Substitutions in a minibinder against a Dichomitus squalens protein

The surface covered by the binder combines beta strands, neighboring loops and a short stretch of helix. It belongs to a ubiquitin-like protease family profile domain-containing protein from Dichomitus squalens, and the sequence used may be just one domain. All structures and binding effects here come from computation, not measurement.

Target sequence: MAGEHSIYLASYDNAPRSNQDARFHWALLIAPKGAGTDSVMTTRMYHATKKGDHWTFEHRRVESVRSPLMLGRIHFADIDEDRLGDVGRALSDPSLLRLQEEDWDCGMWARDAIAALGRRGWLRAKRWSVTEREINGLFKFAEQFSEKLAHGRTPVGFNKLPPTKRYTGSRQ

Starting binder, a helical design of 73 residues: SELDRLIREARRFIRLVRRSNKFNANRPLEAEARRDSFLRLAERHGDSRQARRMDRLYNSFIREYQEYRRRRR

The predicted pose of the binder on its target:
């Protein structure tokens, strides 16, 4: 418990009207386990984001639990606090920005990022192993959750946690 | 002051995004990042009035974004 962080796959409504065309924007959020709505600036956000016509990696501290832009988040693993520096370095690796590939986007970045952390053994996943098949399952689960949220819910309130589910494997 | 300058810059950025009529996740997320940075700076200076001004501007922009989303459903 003490010294543990939760990692989430978070979705933001992309409302496609650009060359990106993706339905959702995806980011990884890492926050202390049990962080509540009053945990200001304790969440780290990691994602590939587009500035002008260029994709770039961005890491920042955010008030993720109070963002009205977020649709929801999937808790899929835990990370030791002592590992957070290594995680940040791994996620900043330019090789994760596969800019030469047609149709590459923030979701592909997030998949590769999760795979990279998994290969290093840094993700403690409950009842599943971080494999390509399970990462695909995670994203399918997250997409279904996010589509439901985009169609039928009110925006995330400032005094409530965002909609959250836990991924426990494709067989659960 | 430095806070006054920063809020003027944030207003210009938000107006630019609104006039473009191109609401994708990257632009609203950038507006949110600017708000967070400004709130941190205002807190360090003890300037709750400027923090409330920025918060109101950002929330107005987010409401507009959410209305845009509803029209696209």
């Amino acid at each position: 418990m003490a010294g543990e962080h939760s990692i989430y796959l978070a979705s933001y409504d992309n409302a496609p009207r650009s060359n990106q065309d993706a339905r959702f924007h995806w980011a990884l959020l890492i926050a202390p386990k049990g962080a509540g709505t009053d945990s200001v600036m304790t969440t780290r956000m990691y994602h590939a984001t587009k500035k002008g016509d260029h994709w770039t990696f961005e890491h920042r501290r955010v008030e993720s639990v109070r963002s009205p832009l977020m649709l929801g988040r999937i808790h899929f693993a835990d990370i030791d606090e002592d590992r957070l520096g290594d995680v940040g370095r791994a996620l900043s690796d330019p090789s994760l920005l596969r800019l030469q590939e047609e149709d590459w986007d923030c979701g592909m970045w997030a998949r590769d990022a999760i795979a990279a952390l998994g290969r290093r053994g840094w993700l403690r996943a409950k009842r599943w192993s971080v494999t390509e098949r399970e990462i695909n399952g995670l994203f399918k689960f997250a997409e279904q959750f996010s589509e439901k949220l985009a169609h039928g819910r009110t925006p995330v309130g400032f005094n409530k946690l965002p909609p959250t589910k836990r991924y426990t494997g494709s067989r659960q | 002051s430095e806070l006054d300058r920063l809020i003027r810059e944030a207003r210009r950025f938000i107006r630019l995004v609104r006039r473009s009529n191109k609401f994708n996740a990257n632009r609203p997320l950038e507006a949110e990042a600017r708000r967070d940075s400004f709130l941190r700076l205002a807190e360090r200076h003890g300037d709750s009035r400027q923090a409330r001004r920025m918060d109101r501007l950002y929330n107005s922009f987010i409401r507009e974004y959410q209305e845009y989303r509803r029209r696209r459903r």

Substitutions are always in the binder. Each variant is built on and compared with the incumbent, the best design so far. The first incumbent is the starting design, which the model cannot place on the target with confidence.

The predicted effect of I62A, in helix 3, on binding is favorable. The binder now docks confidently, with Ala62 against target Pro68. Branched isoleucine may have been too bulky for the helix to approach this loop, though there is no reliable earlier pose to compare. I62A is carried forward.

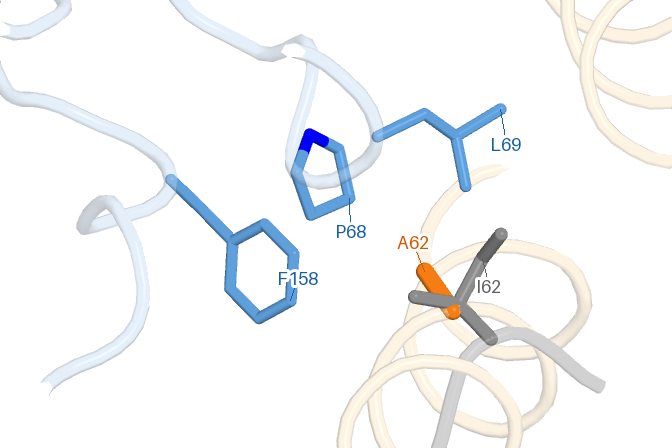
I62A near target Pro68, Leu69 and Phe158, with the old side chain gray, the new one orange and target residues blue. These views use one predicted model apiece and draw its polar contacts as dashes; the description keeps to bonds found in a majority of the models.

The R69N variant looks, in prediction, like neither a better nor a worse binder than the incumbent. Arg69, in helix 3, rests against target Asp13 and Ala15 and forms a salt bridge with Asp13. Asparagine keeps only the packing on Asp13, suggesting that the charge pair is dispensable. Arg69 stays.

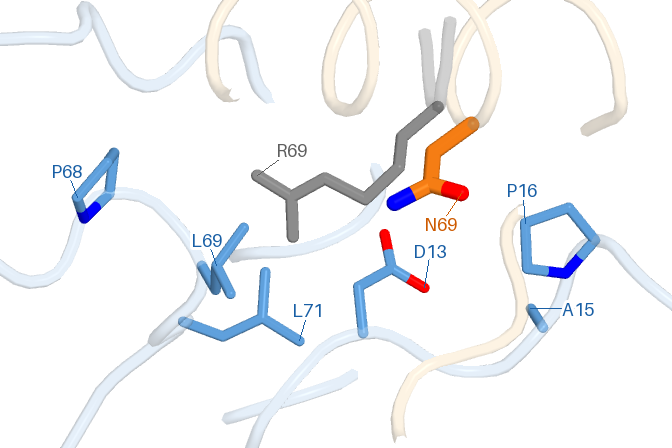
R69N near target Asp13, Ala15, Pro16, Pro68 and Leu69.

I'd call L39D a heavy loser for predicted binding. Leu39, in helix 2, only grazes target Arg66, yet with aspartate there is no dependable pose. So light a contact does not explain the loss. Leucine may support the binder's own fold, where a carboxylate, also a poor helix former, would be costly. Leu39 stays.

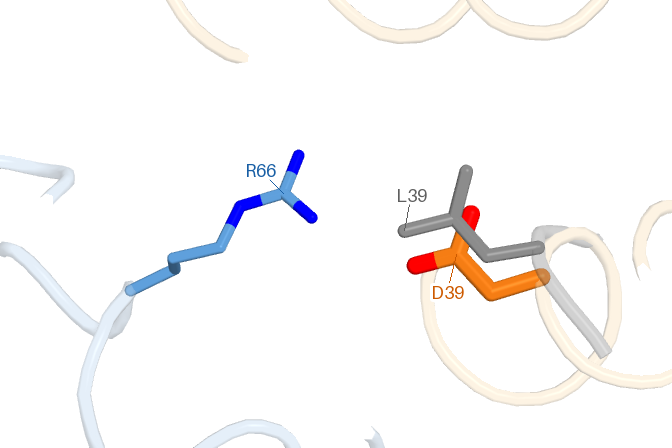
L39D near target Arg66, with the variant overlaid on the earlier design's pose.

The next change is N24D, and the computed verdict is neutral for binding. This loop residue brushes target Asn14 as asparagine, and Asn14 and Ala15 as aspartate. Elsewhere the gains, including a salt bridge from binder Glu32 to target Arg60, come with losses, including a hydrogen bond from the Leu29 backbone to that arginine. The position seems peripheral enough to tolerate a charge. Asn24 stays.

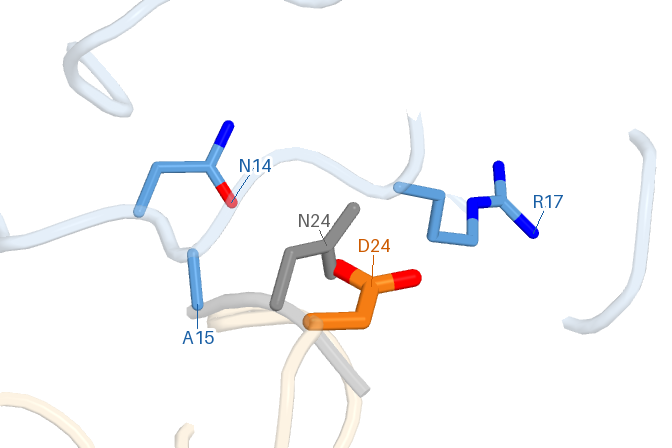
N24D near target Asn14, Ala15 and Arg17.

The predicted effect of Q66F with R73W on binding is detrimental. In the incumbent, Gln66 in helix 3 hydrogen-bonds to the backbone of target Pro68 and touches Pro155, while the terminal Arg73 lies against target Ala150. The variant cannot be docked confidently. Phenylalanine cannot make the glutamine's bond, and either ring might crowd the surface, but their effects cannot be separated. Both are dropped.

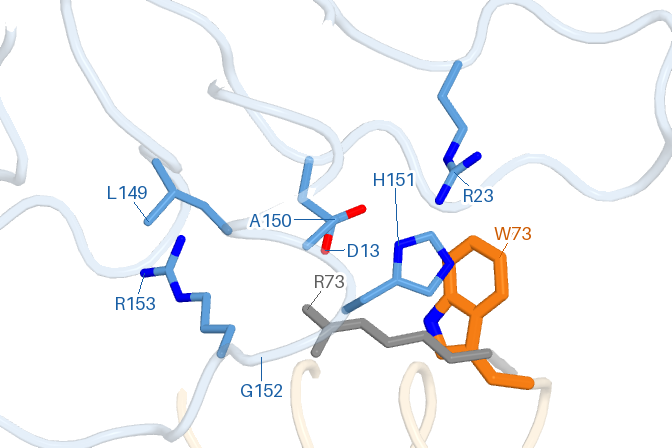
R73W near target Asp13, Arg23 and Leu149 through Arg153.

The Y58I variant looks like a far worse binder than the incumbent in the model. Tyr58, in helix 3, packs against target Pro68, and with isoleucine the placement becomes uncertain. Aromatic faces pair well with proline rings, and a shorter, branched side chain probably cannot offer the same cover. Tyr58 stays.

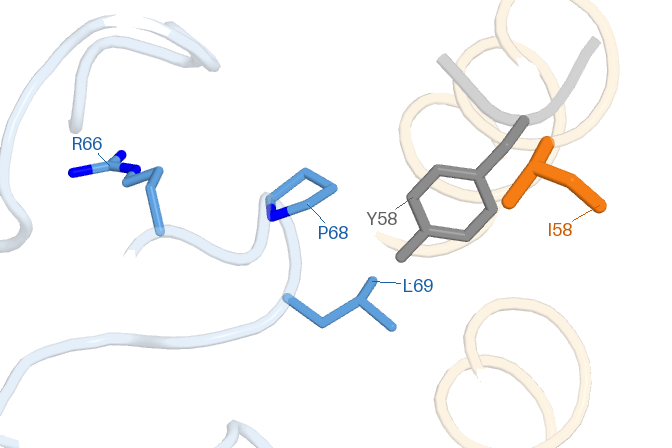
Y58I near target Arg66, Pro68 and Leu69.

I'd call N26S with P28A a winner for predicted binding. Both sit early in helix 2. Ser26 keeps the asparagine's hydrogen bond to target Thr49 but not its packing on Lys50, and Ala28 meets target Leu69 as proline did. Binder Glu32 gains a salt bridge with target Arg60, although several other contacts lapse and binder Asp36 nears the like-charged target Glu63. The helix may settle differently without proline, but neither substitution can be credited alone. Both are carried forward.

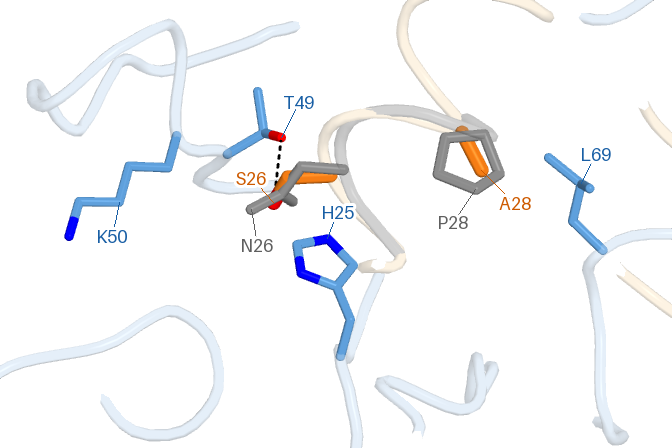
N26S and P28A near target His25, Thr49, Lys50 and Leu69.

The change is now A28Q with D36H, and the computed verdict is strongly destabilizing for binding. No reliable pose remains. Ala28 had fitted against target Leu69, where a longer polar side chain may be awkward. Asp36, further along helix 2, had formed a salt bridge with target Arg60 and a hydrogen bond to the Glu63 backbone. Histidine removes the repulsion from Glu63 but also the charge that pairs with Arg60. Either substitution could be responsible, and neither is kept.

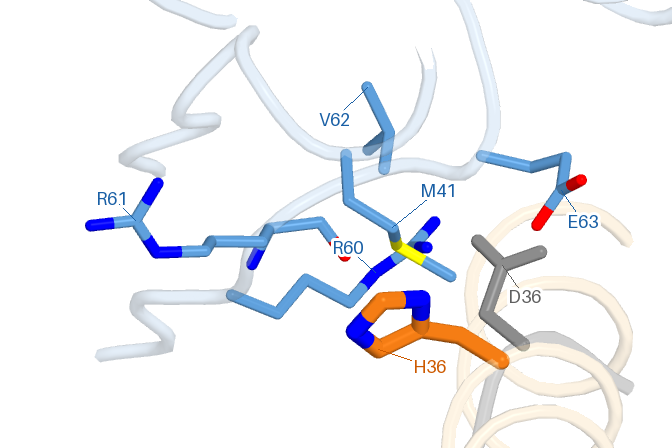
D36H near target Met41 and Arg60 through Glu63, with the variant overlaid on the earlier design's pose.

The predicted effect of E30L, in helix 2, on binding is detrimental. Glu30 scarcely reaches target Lys51, whereas leucine packs against it, and binder Arg73 loses contact with target His151. The closer packing does not pay, perhaps because an acid suits the surroundings of a lysine better than a hydrocarbon does. Glu30 stays.

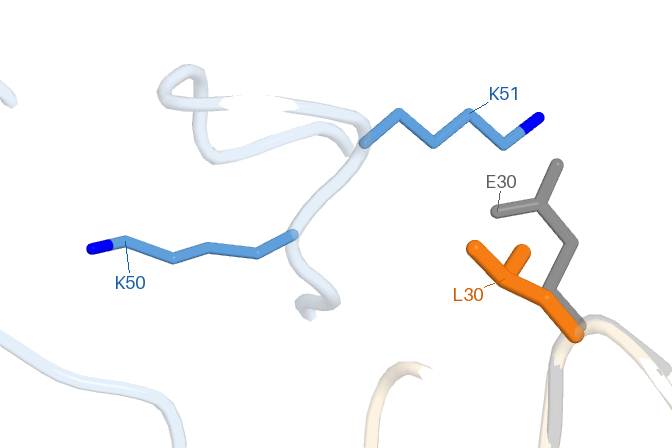
E30L near target Lys50 and Lys51.

The R69Q variant looks about equal to the incumbent in predicted binding. Arg69 here only packs against target Asp13. Glutamine spreads across Asp13, Asn14 and Ala15 and hydrogen-bonds to the backbone of Asp13 and Ala15. The added contacts bring no clear benefit, and Arg69 stays.

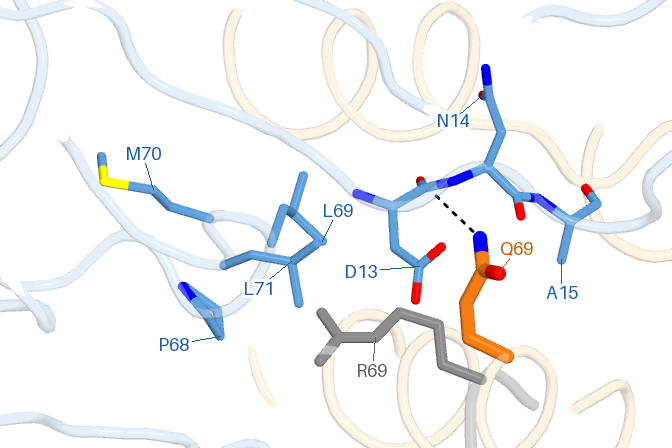
R69Q near target Asp13 through Ala15 and Pro68 through Leu71.

I'd call R69N, now made alongside Ser26 and Ala28, a winner for predicted binding. Where arginine touched only target Asp13, asparagine also packs on Ala15 and hydrogen-bonds to its backbone. The binder's Phe23 backbone gains a bond to target Arg17, and Ser26 bonds to the target Lys50 backbone, while binder Tyr68 leaves Ala15. Glutamine also bonded to Ala15, and asparagine was neutral earlier, so the benefit probably depends on how the shorter amide fits this particular background. R69N is carried forward.

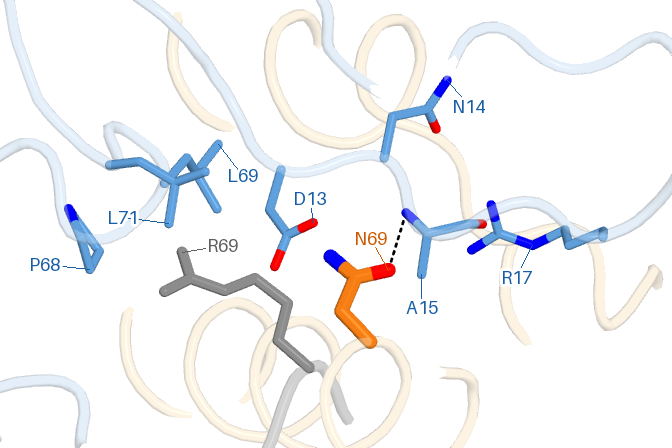
R69N near target Asp13 through Ala15, Arg17, Pro68 and Leu69.

For Q66N, the computed verdict is neutral for binding. The shorter amide preserves the hydrogen bond to the backbone of target Pro68, so either length seems to serve. Target Arg17 swaps its backbone partner on the binder from Phe23 to Asn21. Gln66 stays.

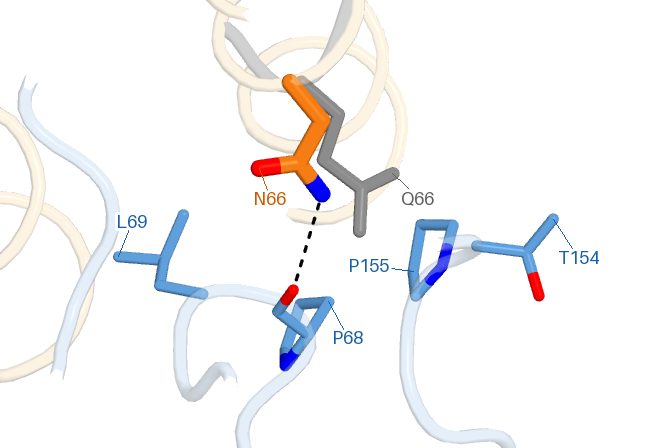
Q66N near target Pro68, Leu69, Thr154 and Pro155.

The predicted effect of Y68F, in helix 3, on binding is neutral. Tyrosine lies against target Arg17, and phenylalanine only skims it. The hydroxyl and the closer contact apparently contribute little. Tyr68 stays.

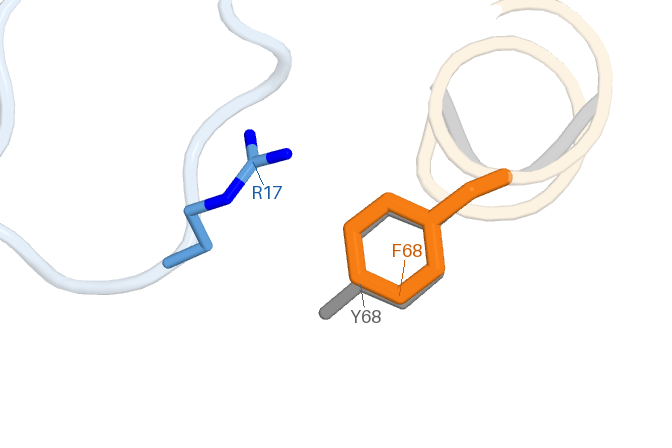
Y68F near target Arg17.

The variant with E32Q and Y65M looks like a much worse binder than the incumbent in the model. Glu32 had paired with target Arg60, hydrogen-bonded to Ser67 and packed on Leu69. Uncharged Gln32 instead lies among target Val62, Ser64, Ser67 and Phe158, bonding to the Ser64 backbone. In helix 3, Met65 touches target Pro68 and Leu69 but lacks the tyrosine's hydrogen bond to the Asp13 backbone. The binder shifts, and Ser26 loses its bond to target Thr49. The lost polar contacts may have held the helices in register, though the blame cannot be divided. Both substitutions are dropped.

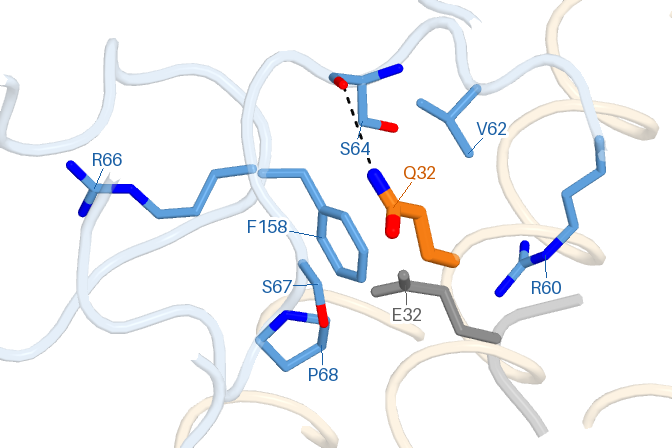
E32Q near target Arg60, Val62, Ser64, Arg66 through Pro68 and Phe158.

I'd call L16A, in helix 1, a winner for predicted binding. Neither side chain makes lasting contact with the target. Elsewhere, binder Ala25 trades packing on target Asn14 for Tyr12 and binder Leu29 reaches target His47, while the bonds from Phe23 to target Arg17 and from Ser26 to target Lys50 disappear. The effect is presumably indirect, perhaps through repacking that reseats helix 2. L16A is carried forward.

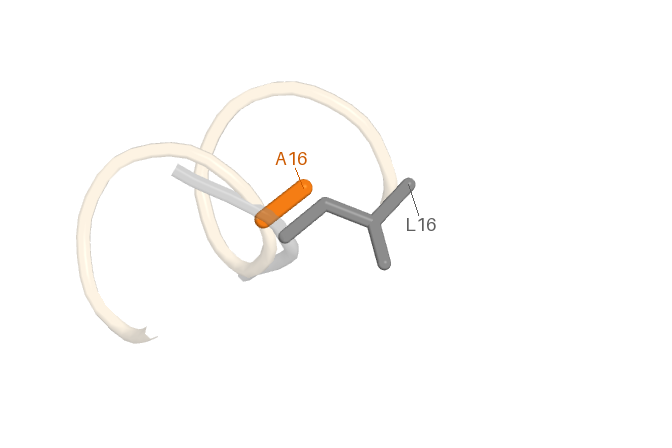
L16A, with no target residue close enough to draw.

The best design overall carries L16A, N26S, P28A, I62A and R69N. It has a confidently modelled interface and is predicted to bind far better than the start.

Final sequence: SELDRLIREARRFIRAVRRSNKFNASRALEAEARRDSFLRLAERHGDSRQARRMDRLYNSFAREYQEYNRRRR

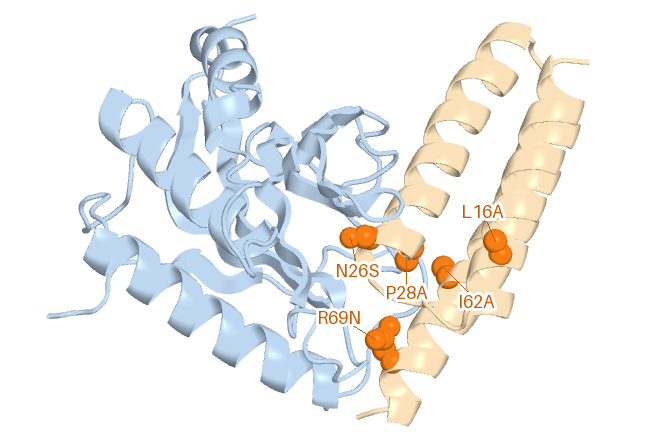
The final complex, with the target pale blue, the binder pale orange and side chains that differ from the start as orange spheres.

The predictions favor a binder that surrounds target Pro68 and Leu69 with helices 2 and 3. Pro68 takes an aromatic ring at binder position 58, a small side chain at 62 and an amide at 66 for its backbone. Leu69 is covered by binder Ala28, Leu29, Glu32 and Tyr65. Ala25 and Leu29 also lie on target Tyr12 and His25, with Leu29 extending to Met45 and His47, although neither position was varied.

Around this core, the favored design offers Glu32 and Asp36 to target Arg60, Tyr65 to the Asp13 backbone, Ser26 to Lys50 and Arg73 to Ala150 and His151. Support for these choices comes from modelled contacts and paired substitutions only. A short amide at 69 suits the target Ala15 backbone in the later background, and alanine at 16 helps from outside the interface.

The predictions disfavor isoleucine at 58 or 62, aspartate at 39 and leucine at 30. They also disfavor large rings at 66 and 73 together, and both paired substitutions that remove an acid facing target Arg60. Extra contacts alone are no guarantee of better predicted binding.